The target is a DUF4259 domain-containing protein from Janibacter, possibly a single domain of it.

Target sequence: MILDEVLSAVQDDWVAEVEIYSLCLEAMSEEAGHDPDPVDVRAAAIEVAAGGVEQGLLVAGDLTRSGFVAWDLSPQESVARLREAWLGAAHPDVDWGEVAWFDSTEAGDARAGQSTSHS

Starting binder sequence: MEALSIKDLIERAMREIRRNRGDDKIQFIVIHFLRKIYKAYRKFKRSRSRRIRRLLKFLLRIFLNFVRKNKFTSPALTKLFRILARAIKRI

Backbone model:
Amino acid sequence: MILDEVLSAVQDDWVAEVEIYSLCLEAMSEEAGHDPDPVDVRAAAIEVAAGGVEQGLLVAGDLTRSGFVAWDLSPQESVARLREAWLGAAHPDVDWGEVAWFDSTEAGDARAGQSTSHS
Amino acid sequence: MEALSIKDLIERAMREIRRNRGDDKIQFIVIHFLRKIYKAYRKFKRSRSRRIRRLLKFLLRIFLNFVRKNKFTSPALTKLFRILARAIKRI
Repeated sequence: MILDEVLSAVQDDWVAEVEIYSLCLEAMSEEAGHDPDPVDVRAAAIEVAAGGVEQGLLVAGDLTRSGFVAWDLSPQESVARLREAWLGAAHPDVDWGEVAWFDSTEAGDARAGQSTSHS
Repeated sequence: MEALSIKDLIERAMREIRRNRGDDKIQFIVIHFLRKIYKAYRKFKRSRSRRIRRLLKFLLRIFLNFVRKNKFTSPALTKLFRILARAIKRI
């Protein structure tokens, strides 16, 4: 699913949390036949990102002048930070001030490669 | 003459951003969002996918809100972003 789409996207470039939101919005809109509540889409996006980090497939960080810089946090601490920040957003579909960014791990890269062939 | 492609508009915007070097994390994020908009546009041209068109318009909306909220503007960039937004709305 959506996590695999995120892993595929990150092969091209670092992924912003808003892109994960957009993937969730498209999937949820297709299932429902209409646009869902932005709060529900953000909750789904949080869980996709958290799942990727918890499974060791994604790394959360900041985008800086030097490029991507992973947060100096454990996976569990990173997930807690993501949930706290995302749940507190006043306008989940438009208010993306400072955003979290994501890179893949070696395991994430391997999983992205498996999407083409596997027995 | 006046009908610049979306590719040309994005390239001009990136040059203008780099020329002004007000720099920090915001500038780098702005450049990265423009790159993502360009990639979505290229995918849309090849596929004509409704999903990709919607992603492109969503990325544009988020990009413009980010630029405005962080006050990452100049007269030249405001003009380019407005023209770019108009061009993308028409696809």

All structures and outcomes here are computed predictions, and none has been confirmed by experiment.

## Step 1: Binder position 32

The predicted effect of His32→Arg on binding is a large reduction relative to the template, the best design so far. In binder helix 2, His32 hydrogen-bonds to target Asp13 and rests against Trp14 and Leu63. The variant cannot be placed reliably, perhaps because arginine is too long for this site.

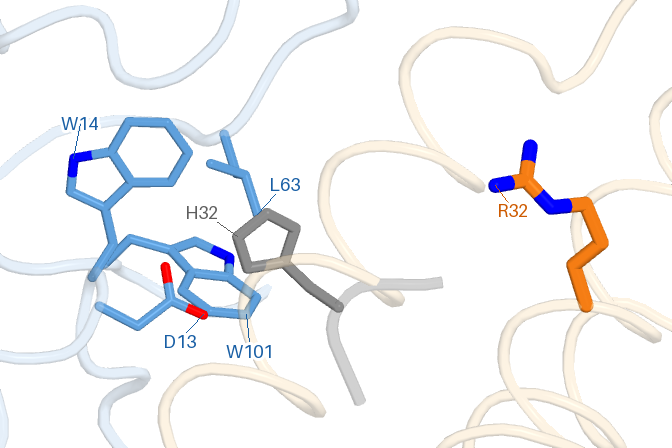
His32→Arg overlaid on the template's pose, with the old side chain gray, the new one orange, and target Asp13, Trp14, Leu63 and Trp101 blue. Only one of the repeated predictions is pictured each time, with dashes for its possible hydrogen bonds; a bond that most other predictions lack is treated as absent in the text.

## Step 2: Binder positions 28 and 58

Together, Phe28→Tyr and Phe58→Ile seem to hurt predicted binding badly. Phe28 in helix 2 lies against target Leu63, Thr64 and Gly67, while Phe58 in helix 3 covers target Tyr21 and Ser22. No dependable pose emerges, and neither edit can be singled out.

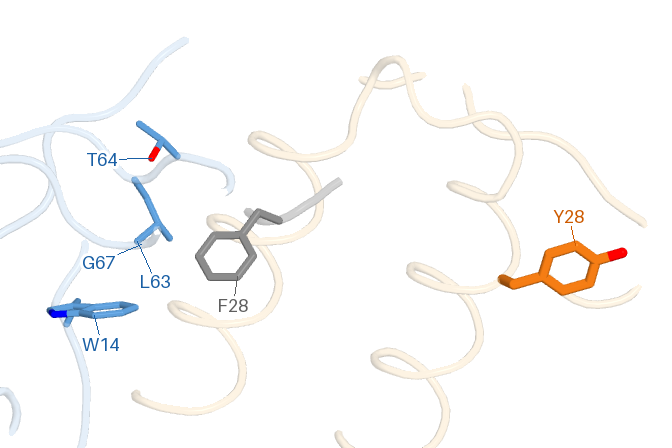
Phe28→Tyr overlaid on the template's pose, near target Leu63, Thr64 and Gly67.

## Step 3: Binder positions 23 and 24

Asp23→Ser with Asp24→Glu is expected to lower affinity sharply. Both aspartates, at the entrance to helix 2, only graze target Arg65. The variant's placement is uncertain, and such faint contacts do not explain the loss.

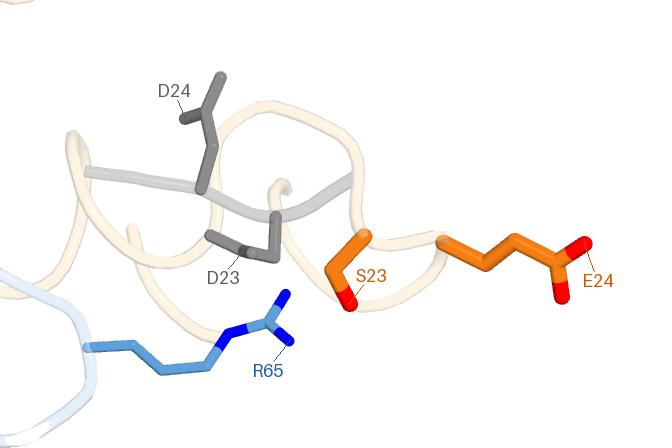
Asp23→Ser and Asp24→Glu overlaid on the template's pose, near target Arg65.

## Step 4: Binder position 62

With Ile62→Ser, the design far outperforms the template in the prediction and replaces it. Ile62 in helix 3 presses against target Val18, Asp93 and Trp96. Serine keeps only Val18, while binder Phe58 gains contact with target Leu25. A small polar side chain may relieve crowding beside the charged Asp93 and let the helix settle.

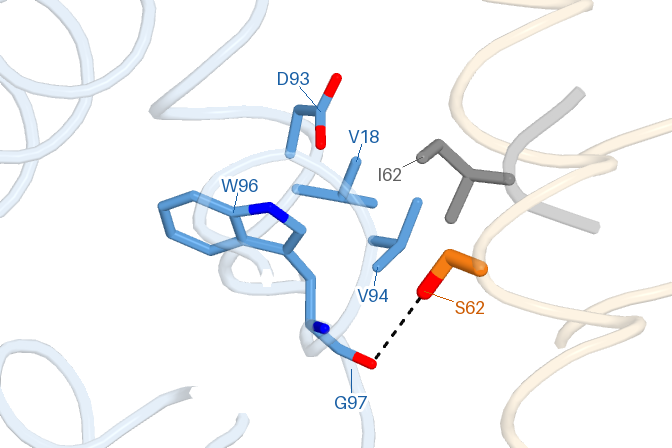
Ile62→Ser with target Val18, Asp93 and Trp96.

## Step 5: Binder position 29

Ile29→Asn leaves the binder's modelled hold tighter and is carried forward. In the template, this helix 2 isoleucine only brushes target Leu63 and Trp101. Asparagine hydrogen-bonds to the Leu63 backbone and to Trp101. Its amide probably satisfies polar groups that a hydrocarbon cannot, outweighing the loss of binder Asn65's hydrogen bond to the target Val94 backbone.

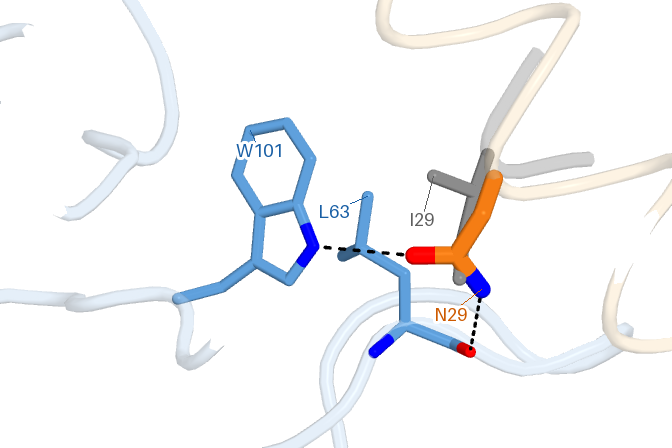
Ile29→Asn with target Leu63 and Trp101.

## Step 6: Binder position 36

The computed effect of Lys36→Tyr on binding is a large reduction. From helix 2, Lys36 forms salt bridges with target Asp13 and Glu19, hydrogen-bonds to the Trp14 backbone and lies along Glu19 and Trp101. The variant has no trustworthy pose. A rigid, neutral ring presumably cannot replace a flexible, positive side chain between these acids.

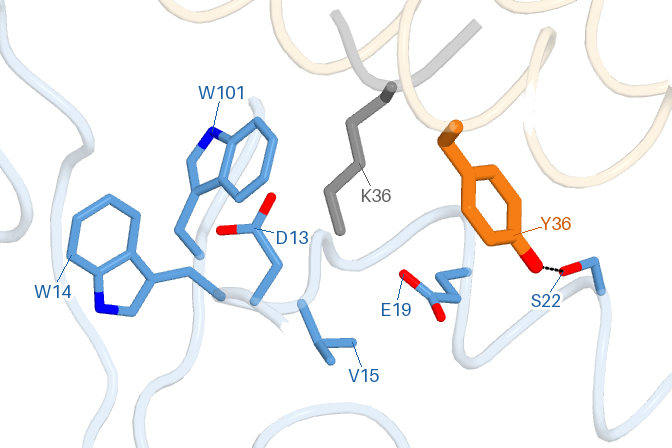
Lys36→Tyr with target Asp13, Trp14, Glu19 and Trp101.

## Step 7: Binder position 39

Lys39→Asn seems neutral for predicted binding, and the template stays. Lys39 in helix 2 pairs with target Asp13, whereas asparagine makes no lasting contact. The salt bridge may be dispensable because binder Lys36 also engages that aspartate.

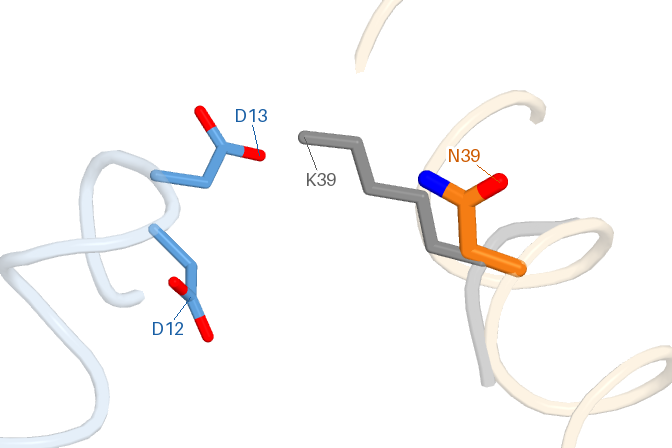
Lys39→Asn with target Asp12 and Asp13.

## Step 8: Binder position 65

Asn65→Tyr is expected to lower affinity. Asn65 in helix 3 skims target Val94 and Asp95, and tyrosine lies against both, plus His91. Elsewhere, binder Asn29 reaches target Val99, and binder Lys25 pairs with target Glu98 but nears the like-charged Arg81. Hydrogen bonds from binder Asn29 to target Leu63 and binder His32 to target Asp13 disappear, so the ring may shift the binder at helix 2's expense.

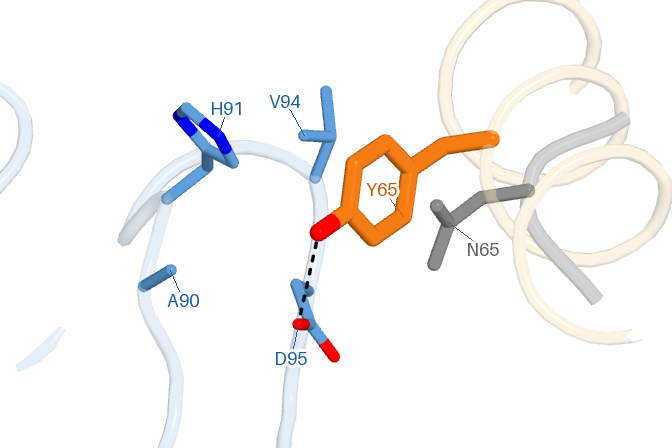
Asn65→Tyr with target His91, Val94 and Asp95.

## Step 9: Binder positions 36 and 51

Carrying Lys36→Arg and Arg51→Glu, the design falls far short of the template in the prediction. No reliable pose is found. Arginine keeps the charge at 36 but may not fit lysine's niche between target Asp13 and Glu19. In helix 3, Arg51 rests on target Glu26, which could repel a glutamate. Either edit, or both, may be responsible.

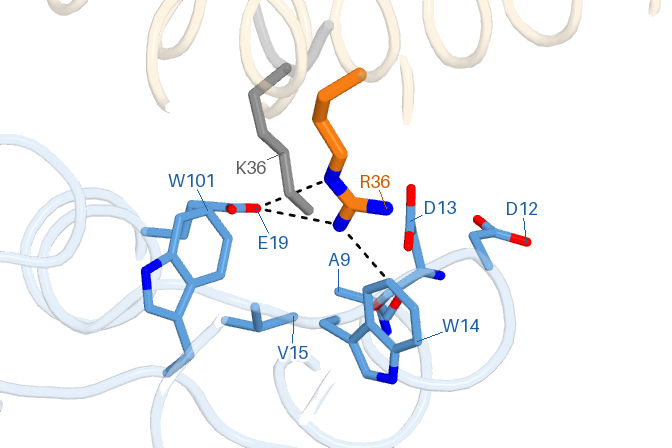
Lys36→Arg with target Asp13, Trp14, Glu19 and Trp101.

## Step 10: Binder positions 28 and 32

Phe28→Tyr with His32→Gly tightens the modelled hold, and both edits enter the template. Tyr28 keeps phenylalanine's contacts with target Thr64 and Arg65 and adds Leu63. Gly32 gives up histidine's hydrogen bond to target Asp13 and its contact with Trp14, only grazing Leu63 and Trp101.

Binder Lys25 now pairs with target Glu98, though close to Arg81, and binder Asn29 trades its bond to target Leu63 for contact with Val99. Binder Asp24 and Phe33 lose target Arg65 and Trp101, respectively. Less bulk at 32 may let helix 2 reseat, consistent with step 1, but the credit belongs to the pair.

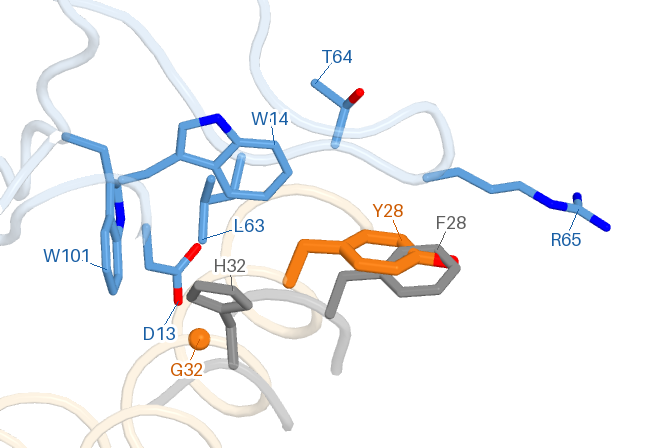
Phe28→Tyr and His32→Gly with target Asp13, Leu63, Thr64, Arg65 and Trp101.

## Step 11: Binder positions 61 and 66

The predicted effect of Arg61→Phe with Phe66→Tyr is a reduction in binding. These helix 3 positions still touch target Val94 and Val99, respectively, but Arg61's salt bridge to target Asp93 is gone. Binder Lys43 also loses target Asp12, and binder Ser62 loses target Val18. The missing charge or a hydroxyl beside a nonpolar valine could each contribute.

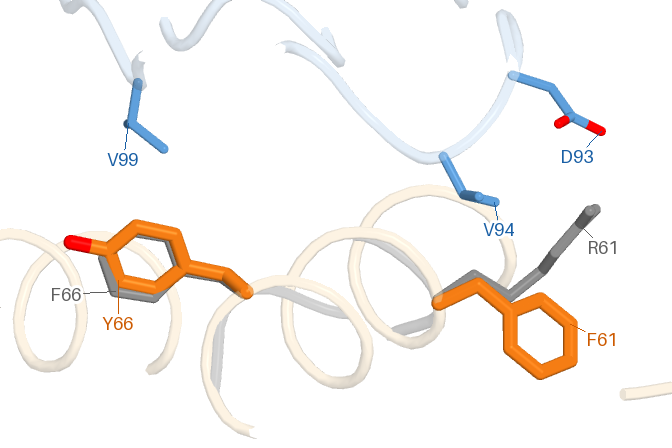
Arg61→Phe and Phe66→Tyr with target Asp93, Val94 and Val99.

## Step 12: Binder position 65

Asn65→Ser seems to hurt predicted binding severely. Where asparagine skims target Val94 and Asp95, serine sits against Val94, and binder Arg54 gains packing against target Glu26. These contacts do not explain the drop. Since tyrosine also fares worse, asparagine's size and amide may both matter.

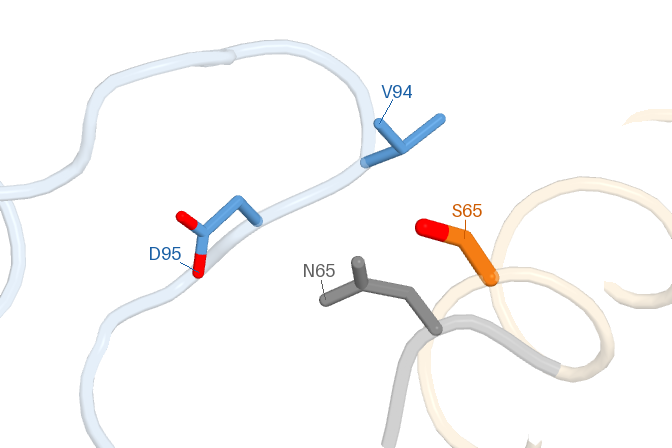
Asn65→Ser with target Val94 and Asp95.

## Step 13: Binder position 43

Lys43→Ile is expected to lower affinity. Lys43 in helix 2 forms a salt bridge with target Asp12, while the shorter, uncharged isoleucine finds no steady partner. Losing that pairing is the likely cost.

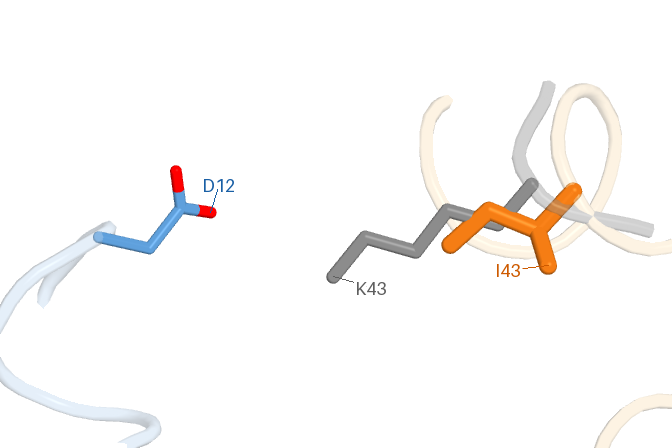
Lys43→Ile with target Asp12.

## Step 14: Binder position 59

With Leu59→Met, the design underperforms the template in the prediction. Both residues meet target Val18, but their helix 3 neighbours rearrange. Binder Phe58 moves from target Leu25 to Val18 and Asp93, and binder Leu55 and Ser62 lose target Glu19 and Val18, respectively. Although binder Asn65 regains its bond to the target Val94 backbone, branched leucine appears to seat the helix better.

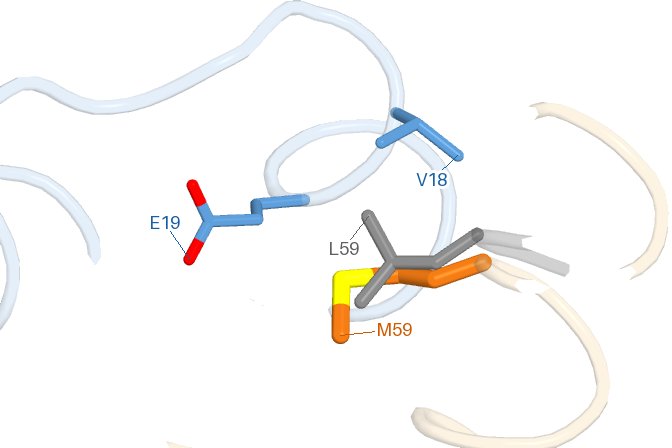
Leu59→Met with target Val18 and Glu19.

## Step 15: Binder position 43

Lys43→Arg leaves the modelled hold much looser. Despite its charge, arginine does not keep the salt bridge to target Asp12. Binder Leu55 and Leu59 also lose target Glu19 and Val18, though binder Asn65 bonds to the target Val94 backbone. Taken with step 13, this suggests that lysine's shape matters as well as its charge.

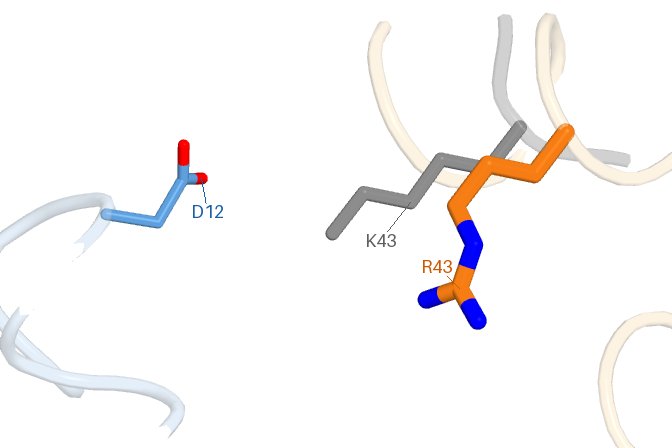
Lys43→Arg with target Asp12.

## Step 16: Binder position 54

The computed effect of Arg54→Phe on binding is a reduction. Arg54 in helix 3 lies against target Leu25 and forms salt bridges with Glu26 and Asp35. Phenylalanine touches Leu25 and Glu26 but cannot pair with the acids, which probably explains the loss. Binder Phe58 gains target Val18 and Ser22, while binder Leu55, Leu59 and Arg61 lose packing.

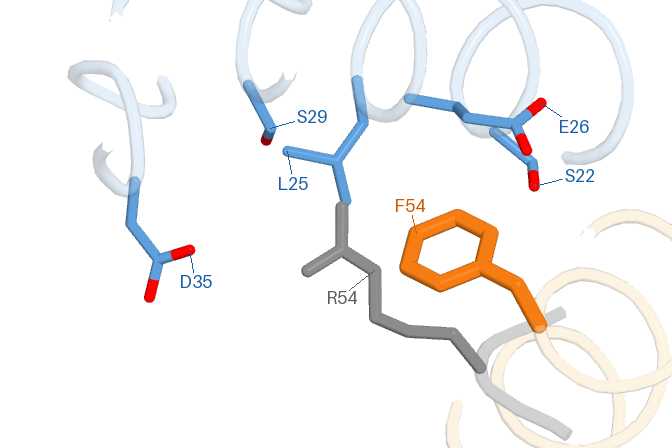
Arg54→Phe with target Leu25, Glu26 and Asp35.

## Step 17: Binder position 51

Arg51→Tyr seems to hurt predicted binding. Arg51 pairs with target Glu5 and rests on Glu26. Tyrosine spreads across Ser22, Leu23 and Glu26 but forfeits the salt bridge, and binder Lys43 and Ser62 lose target Asp12 and Val18. As at 54, aromatic packing looks like a poor exchange for positive charge.

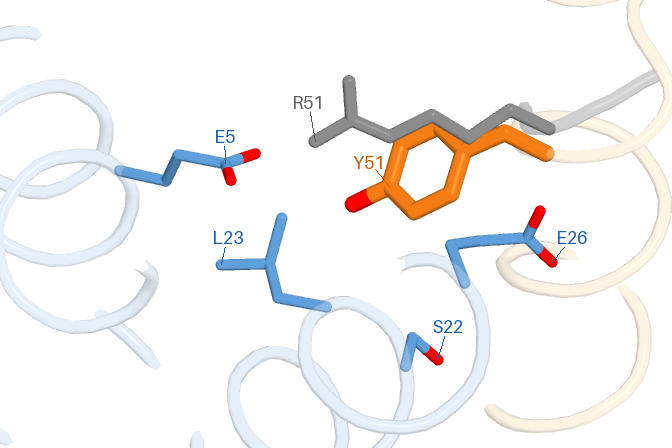
Arg51→Tyr with target Glu5, Ser22, Leu23 and Glu26.

## Step 18: Binder positions 33, 58 and 89

Together, Phe33→Tyr, Phe58→Leu and Lys89→Glu are expected to raise affinity, and all are kept. In helix 2, Phe33 rests on target Val99, whereas tyrosine lightly touches Val18, Trp96, Val99 and Trp101. Leu58 keeps target Tyr21 and exchanges Leu25 for Ser22. Position 89, in helix 4, makes no stable target contact with either residue.

Binder Ser62 gains a hydrogen bond to target Trp96, and binder Asn65 lies against target Val94 and bonds to its backbone, while binder Lys43 loses target Asp12. Helix 3 may sit more snugly, but no single edit can be credited.

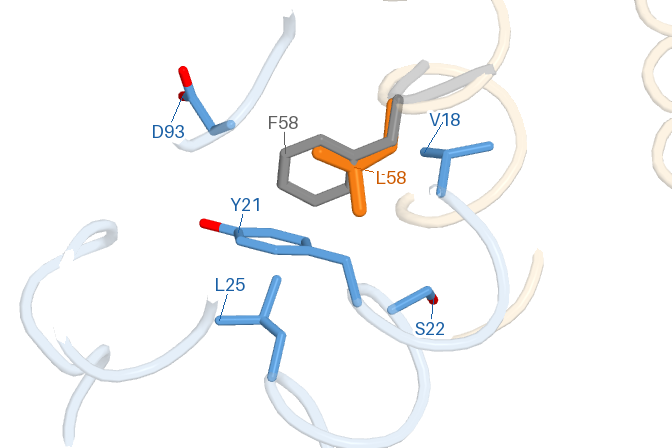
Phe58→Leu with target Val18, Tyr21, Ser22 and Leu25.

## What the predictions favor

The design from step 18 is the best overall. It carries Phe28→Tyr, Ile29→Asn, His32→Gly, Phe33→Tyr, Phe58→Leu, Ile62→Ser and Lys89→Glu, and is predicted, with a confident interface, to bind far better than the start.

Final binder sequence: MEALSIKDLIERAMREIRRNRGDDKIQYNVIGYLRKIYKAYRKFKRSRSRRIRRLLKLLLRSFLNFVRKNKFTSPALTKLFRILARAIERI

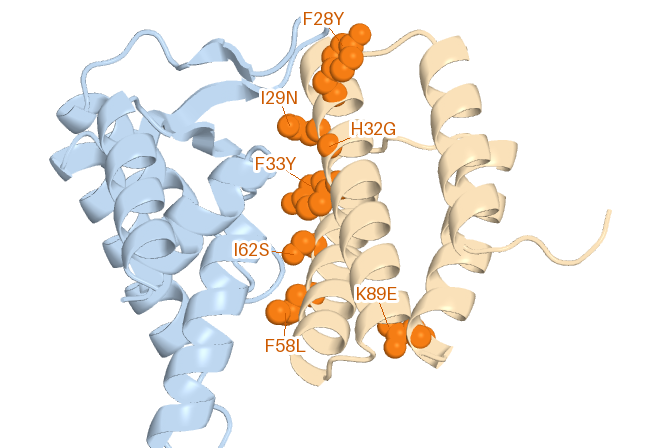
The final complex, with the target pale blue, the binder pale orange, and side chains that differ from the start as orange spheres.

The predictions favor positive charge facing this target's acidic surface. Binder Lys36 sits between target Asp13 and Glu19, Arg51 meets target Glu5, and Arg54 spans target Glu26 and Asp35. Lysine is preferred at binder position 43, although its salt bridge is absent from the final model, while the charge at 39 appears dispensable.

Near the target's tryptophans and exposed backbone, they favor compact hydrogen-bonding residues: binder Asn29 at target Trp101, Ser62 at target Trp96 and Asn65 at target Val94. Packing comes from binder Leu59 on target Val18, Leu58 on target Tyr21 and Ser22, Phe66 on target Val99, and Tyr28 along target Leu63 to Arg65. Tyr28 with Gly32, and Leu58 with Tyr33 and Glu89, are supported only as sets.

In the binder, the predictions argue against aromatic rings at 36, 51, 54 and 65, arginine at 32 or 43, and isoleucine at 29, 43 or 62. Even the conservative-looking Leu59→Met and Asn65→Ser are disfavored, so a side chain needs the right size and shape as well as the right chemistry.